Researcher: The target is 7,8-dihydroneopterin aldolase from Alphaproteobacteria.

Target sequence: MKTEIIIRNLRIHGYHGLKEAEKALGQIFEVDITCDMHTDVPPRDVMEDTVCYGEICDLVVSVSENEVFNLIETLAERIASAIFASFPPIQKVRVEIRKPRAPIRHIVNHVGIAIERDRHG

Starting minibinder sequence: MEIYDYMLKKFKGAELDVGAVLLFVLVDVEDGEVDIDSKEEVIERGRKYVNLFHIEDMSKEEAKKLFEKFLKNIEEAFEEYEKDNQ

The two are predicted to dock like this:
């Protein structure tokens, strides 16, 4: 059975960006994460057979706090790599990062990027 | 110290939307669209961004309070800069 772990709209204050003002003031980033794993059929009702989405959120915050990136693509890649390193059952990760208050001259709800990584691909 | 540094100091720990207005203004400074040494240009660009925030997701009363907080911080930053450099 394919199981998806879903985190939607994790809000993080971070300093990522190319502009000096972004690095100085920071801004809110919105993060969506989907992690795919295999679950046996019938599933057991035990924590050992799954991954805690609270721990995934903690890891994402830690990645964002421990290093400042110029590009949110790099942040997303680093998050995916950290998830694979910390949670062996996860086989596929999608990371989407949005800037809801992106400092651009256009009126948008947000700008953002998404990446998808396979553990062995 | 430059006026940029006084602004960063004054807005440190500010509410998220107040800091966001300054963020937008300072990016326009970096892009050569606003003269950071012109208090009037900084204030008017901040007004533009507060109006955009109002259109998107806040009431007229909330936008007025947001602009008042932004304006106060800009005026204090310039006052402190001028005092320290005169």
């Amino acid at each position: 059975m394919k199981t998806e772990i879903i985190i939607r709209n994790l809000r993080i204050h971070g300093y990522h960006g190319l502009k000096e003002a972004e690095k100085a003031l920071g801004q809110i980033f919105e993060v969506d994460i989907t992690c795919d794993m295999h679950t046996d059929v019938p599933p057991r009702d035990v924590m050992e057979d799954t991954v805690c989405y609270g721990e995934i959120c903690d890891l994402v915050v830690s990645v964002s706090e421990n290093e400042v990136f110029n590009l949110i693509e790099t942040l997303a890649e680093r998050i995916a790599s950290a998830i694979f390193a910390s949670f062996p059952p996860i086989q596929k990760v999608r990371v989407e990062i949005r800037k809801p208050r992106a400092p651009i001259r256009h009126i948008v709800n947000h700008v953002g990027i998404a990446i998808e990584r396979d553990r062995h691909g | 110290m430059e006026i940029y540094d006084y602004m960063l100091k004054k807005f440190k720990g500010a509410e998220l939307d107040v800091g966001a207005v300054l963020l937008f203004v300072l990016v326009d400074v970096e892009d050569g669209e606003v003269d950071i040494d012109s208090k009037e240009e900084v204030i008017e660009r901040g007004r533009k961004y507060v109006n955009l925030f109002h259109i998107e997701d806040m009431s007229k009363e909330e936008a007025k309070k947001l602009f008042e907080k932004f304006l106060k911080n800009i005026e204090e930053a310039f006052e402190e800069y001028e005092k320290d450099n005169q």

Modeller: All structures and binding effects here are computed predictions, untested by experiment.

Researcher: With the starting design as the reference, what does D17N do? The binder's D17, on helix 2, forms a salt bridge with the target's R101.

Modeller: Predicted affinity decreases, and the variant cannot be placed reliably on the target. Asparagine has a similar shape but no charge, so the attraction to R101 probably matters. D17 stays.

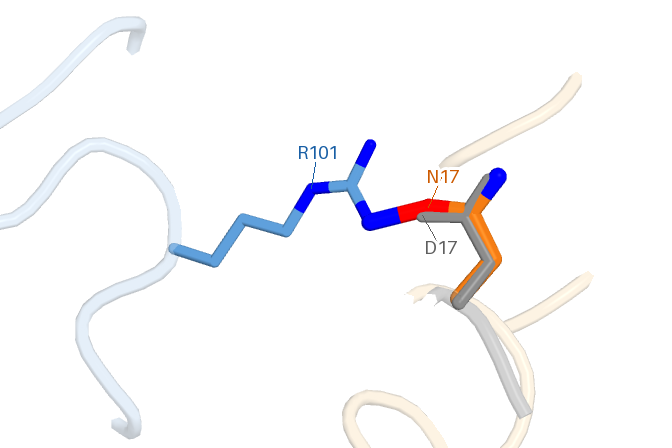
D17N beside target R101, with the old side chain in gray, the new one in orange and the target in blue. Dashes in these pictures mark polar contacts in a single prediction; some don't hold up in repeat predictions, and the text doesn't count them.

Researcher: On the same helix, F24 rests against target loop residues R101, A102 and P103. How does F24Y fare?

Modeller: It is about level by the score, so the reference stands. Tyrosine keeps those contacts, reaches target I107 and hydrogen-bonds to the A102 backbone. Contacts shift elsewhere, and losses that include the binder's D17 salt bridge may offset the gains.

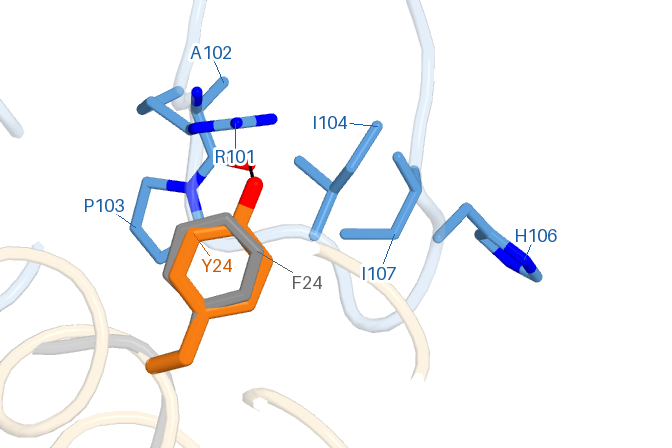
F24Y with target R101, A102, P103 and I107.

Researcher: And F24Y+A77I? It adds a mutation on binder helix 4, where A77 has no steady contact with the target.

Modeller: This variant is inferior by the score and is set aside. No dependable binding arrangement emerges. Since F24Y alone is neutral, the bulkier isoleucine is the likely cause, perhaps by disturbing the binder's own packing.

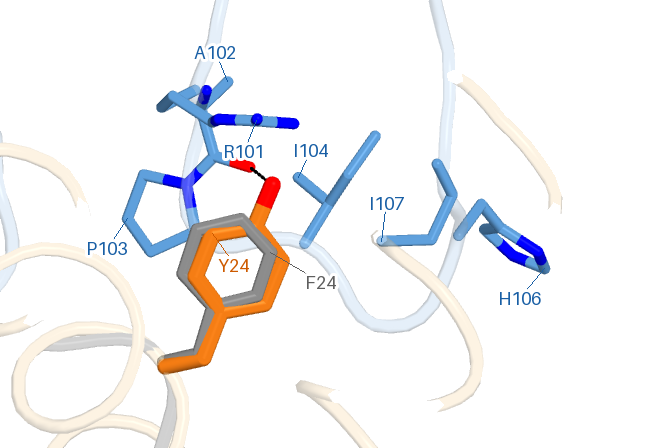
The F24Y mutation of F24Y+A77I, near target R101, A102 and P103.

Researcher: D31, on binder helix 2, makes a salt bridge with target K19. What happens with D31S?

Modeller: Predicted affinity decreases, so D31 is retained. The modelled placement is uncertain, but a short, neutral serine presumably cannot replace a carboxylate as the lysine's partner.

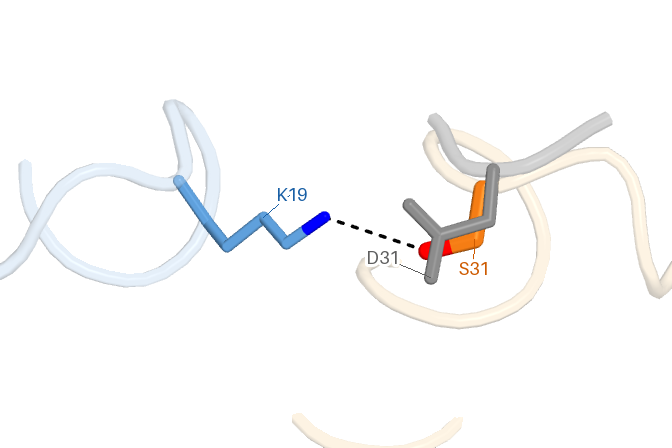
D31S next to target K19.

Researcher: What about L26Y, where the helix 2 leucine touches A21 on a target helix?

Modeller: Predicted affinity decreases sharply, and the reference is unchanged. There is no trustworthy complex to inspect, though the tyrosine ring may be too large for the space between the helices.

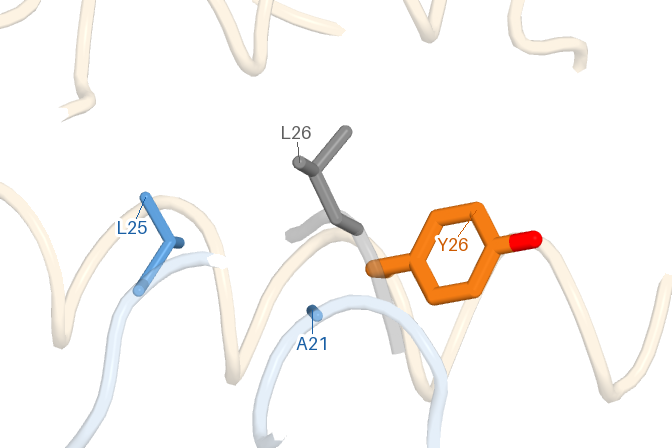
L26Y with target A21 and L25.

Researcher: L22A+F24Q alters helix 2 twice. L22 lies against target L25, and F24 against R101, A102 and P103. What is the result?

Modeller: Predicted affinity hardly moves, and neither mutation is kept. Alanine only grazes L25, while glutamine touches P103 and hydrogen-bonds to the target's I104 backbone. Binder Y4 gains contacts with target E20 and A21, but binder D17 loses its salt bridge. New polar bonds may balance the losses, though the two mutations cannot be judged separately.

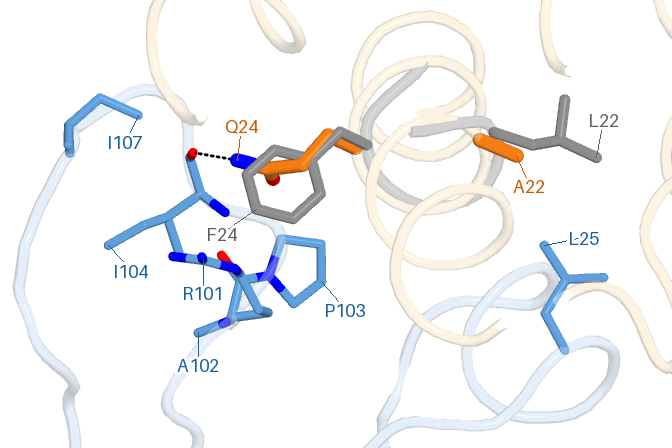
L22A+F24Q among target L25, R101, P103 and I104.

Researcher: On binder helix 1, L8 sits against target A24 and L25. How does L8Y compare?

Modeller: It is far inferior by the score, with no reliable placement, so L8 remains. This small hydrophobic patch probably accommodates an aliphatic side chain more easily than a large ring with a polar tip.

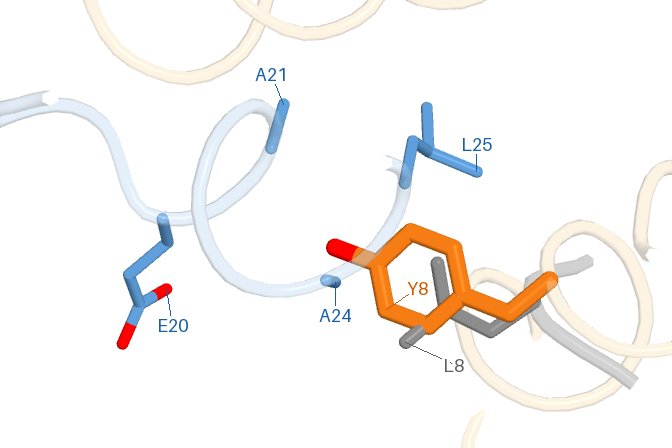
L8Y beside target E20, A21, A24 and L25.

Researcher: L52, on binder helix 3, contacts target I107. What does L52K do?

Modeller: Predicted affinity increases, and this variant becomes the reference. Lysine still lies against I107 and adds a hydrogen bond to the target's H106 backbone. Its long carbon chain likely stands in for leucine while its amine reaches a backbone carbonyl. Elsewhere, binder A20 meets target R101, binder I55 meets I107, and binder E56 hydrogen-bonds to the target's V108 backbone.

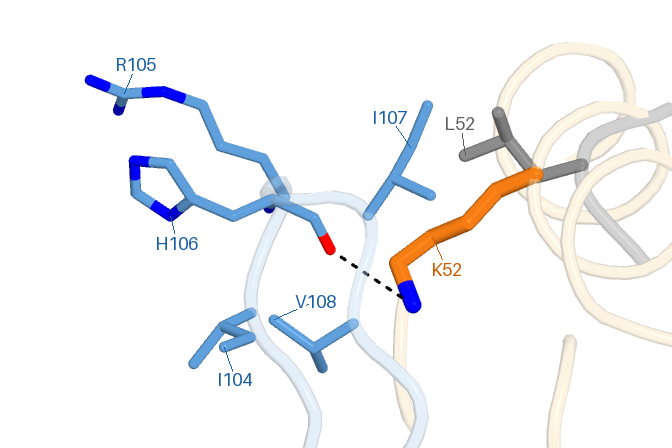
L52K along target residues I104 to V108.

Researcher: In this reference, binder L26 leans on target L25. What follows from L26V?

Modeller: The variant is inferior by the score and is dropped. Valine touches target A21 instead, and nearby binder E30 loses its contacts with target K19 and E20, including a backbone hydrogen bond. The shorter, beta-branched side chain may change how helix 2 is seated.

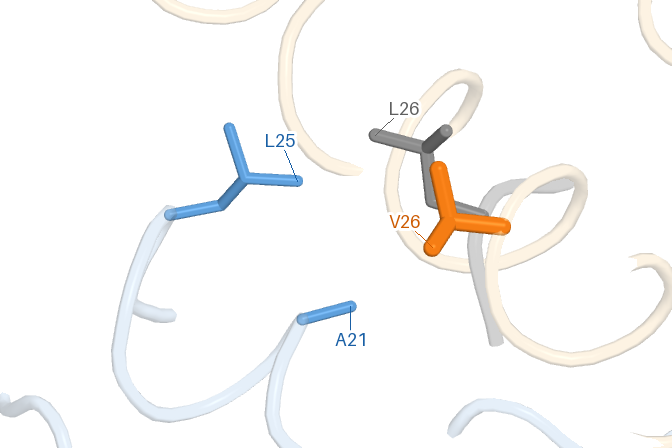
L26V with target A21 and L25.

Researcher: Binder L16, on helix 2, touches I28 on a target strand. Does L16I matter?

Modeller: Predicted affinity is essentially unchanged, and leucine stays. Isoleucine makes the same contact, suggesting that the exact branching is unimportant here.

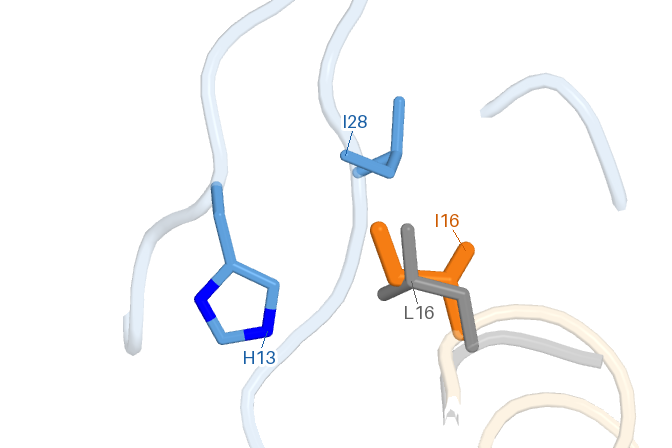
L16I near target H13 and I28.

Researcher: What about L16E, which puts a charge beside that same target I28?

Modeller: It also ties with the reference by the score and is not adopted. Glutamate keeps the I28 contact and forms a salt bridge with target R11. The cost of taking water away from the charge may cancel that gain.

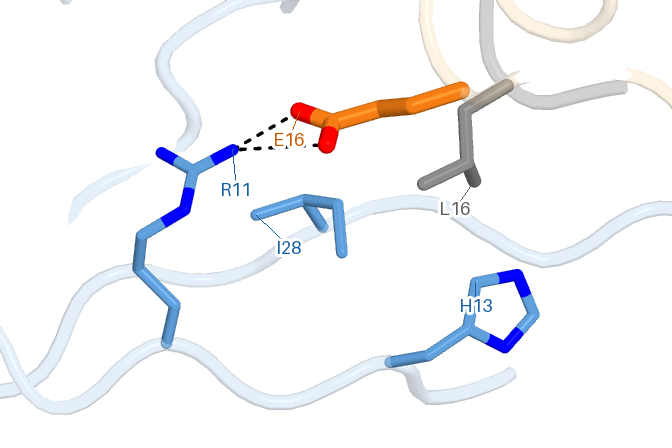
L16E with target R11, H13 and I28.

Researcher: L16F+E30D changes that I28 contact along with E30 on helix 2, which rests against target K19 and E20 and hydrogen-bonds to the backbone of E20 and A21. How does it do?

Modeller: Predicted affinity decreases, so both mutations are discarded. Phenylalanine still touches I28, but aspartate loses the hydrogen bonds and sits near the like-charged E20. That points to the shorter reach of E30D, although no variant isolates it.

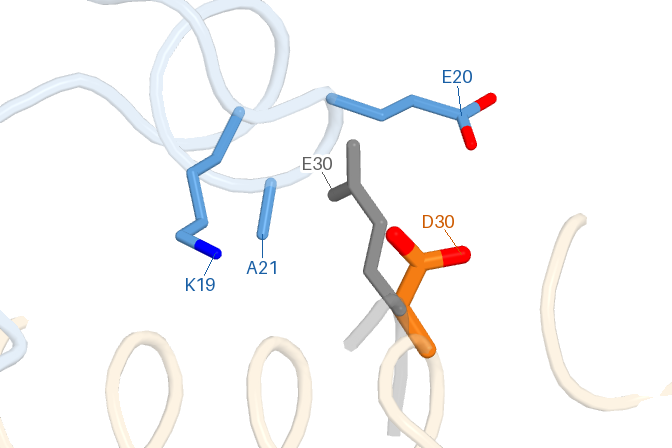
The E30D mutation of L16F+E30D, with target K19, E20 and A21.

Researcher: Binder K52 contacts target I107 and the H106 backbone, while D84 on helix 4 has no lasting target contact. What does K52L+D84E give?

Modeller: It is inferior by the score, and the reference holds. Neither new residue touches the target steadily. Binder A20 also loses target R101, and binder E56 loses target V108. This roughly mirrors L52K, so removing the lysine is the likely cause.

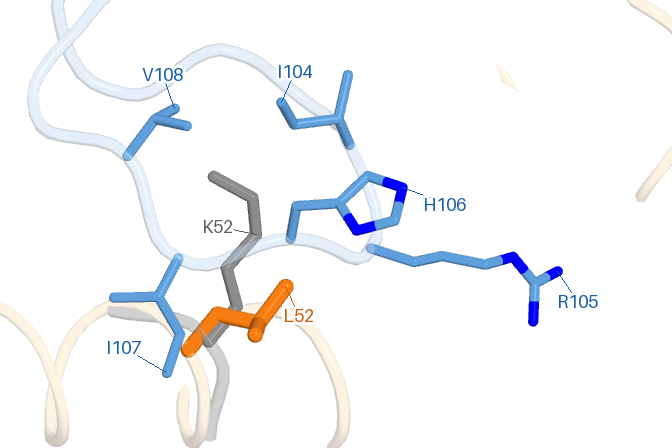
The K52L mutation of K52L+D84E, along target I104 to V108.

Researcher: And L26P+I55V? L26 on helix 2 touches target L25, and I55 on helix 3 touches target I107.

Modeller: There is a large decrease in predicted affinity, and neither is carried forward. No convincing complex is predicted. Proline lacks the backbone NH that a helix uses for hydrogen bonding, so it probably distorts helix 2, but I55V could also contribute.

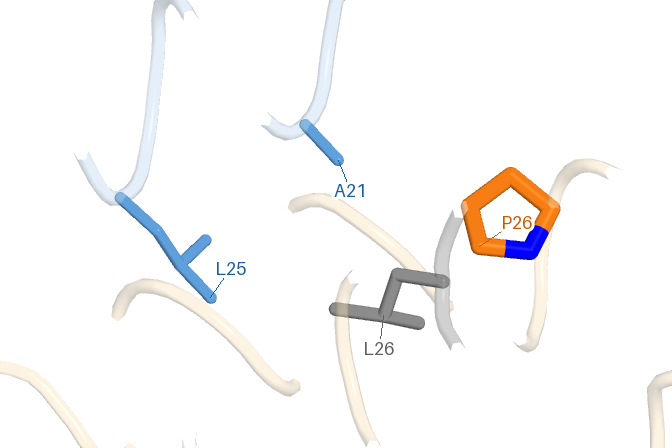
The L26P mutation of L26P+I55V, overlaid on the reference's pose near target A21 and L25.

Researcher: E56 on binder helix 3 has a salt bridge to target R101, touches V108 and hydrogen-bonds to its backbone. I74 on helix 4 makes no steady target contact. What does E56I+I74A do?

Modeller: The pair is superior by the score and joins L52K in the new reference. Isoleucine gives up the polar bonds and nestles against target I107, V108 and N109, while binder K52 gains a hydrogen bond to the target's I104 backbone. Hydrophobic packing plausibly suits this stretch of loop better. Binder A74 stays out of the interface, but an indirect contribution cannot be excluded.

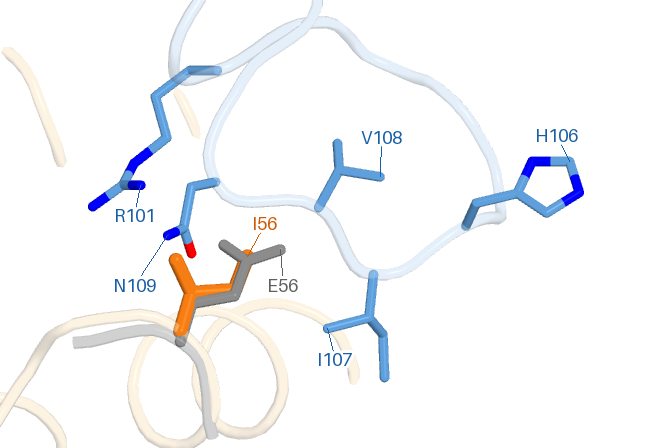
The E56I mutation of E56I+I74A, with target R101, I107, V108 and N109.

Researcher: How does L8V affect the helix 1 contact with target A24 and L25?

Modeller: Predicted affinity stays about the same, so the reference keeps L8. Valine touches both residues, and binder Y4 gains a hydrogen bond to the target's A21 backbone. The site seems to accept a smaller aliphatic group much more readily than tyrosine.

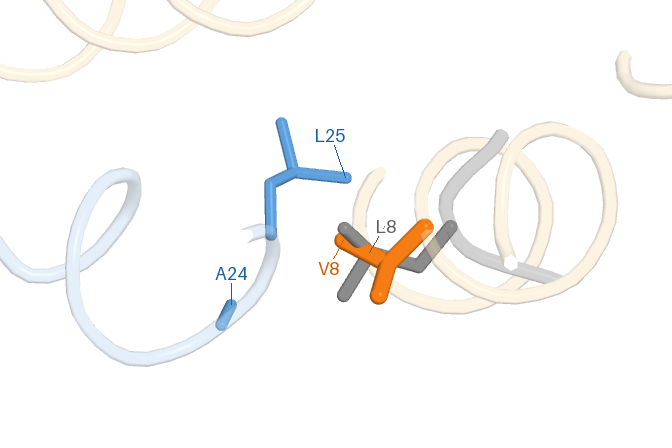
L8V beside target A24 and L25.

Researcher: Binder F24 still lies against target R101, A102 and P103. What happens with F24H?

Modeller: Predicted affinity increases greatly, making this variant the reference. Histidine stays against R101 and P103 and hydrogen-bonds to the A102 backbone. Tyrosine makes such a bond without benefit, so the bond alone does not explain the gain. A compact ring may combine bonding and packing better than tyrosine or glutamine, though those mutations belong to an earlier reference.

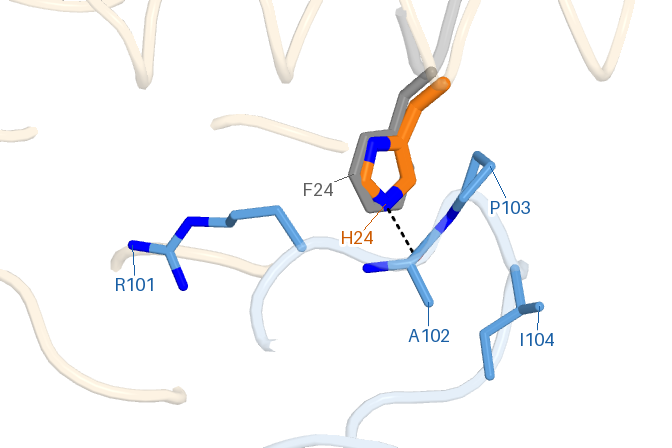
F24H with target R101, A102, P103 and I104.

Researcher: Which design is best overall?

Modeller: The one carrying F24H+L52K+E56I+I74A. It is far superior to the start by the score, and its interface is predicted with confidence.

Final sequence: MEIYDYMLKKFKGAELDVGAVLLHVLVDVEDGEVDIDSKEEVIERGRKYVNKFHIIDMSKEEAKKLFEKFLKNAEEAFEEYEKDNQ

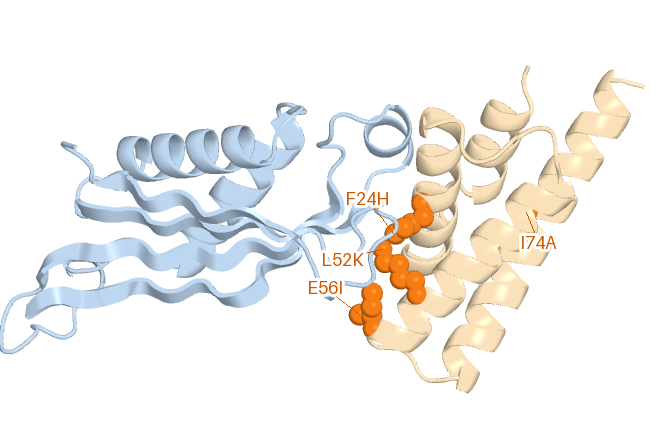
The whole final complex, with the target in pale blue, the binder in pale orange and the side chains that differ from the start as orange spheres.

Researcher: What does this target want from a binder?

Modeller: The predictions favor side chains that lie against the target loop from R101 to N109, some also bonding to its backbone. That means a compact polar ring at binder position 24, lysine at 52 and probably isoleucine at 56, which appears only together with I74A.

On helix 2, they favor acids at 17 and 31, facing target R101 and K19, and apparently the full length of glutamate at 30 to reach the backbone of target E20 and A21. Aliphatic binder residues L8, L22, L23 and L26 cover the target helix around A21 and L25. Position 8 tolerates valine, 26 prefers leucine, and 16 accepts isoleucine or glutamate.

They disfavor neutralizing binder D17 or D31, placing tyrosine at 8 or 26, and shortening 26 to valine. Paired mutations also argue against aspartate at 30, proline within helix 2 and added bulk at 77.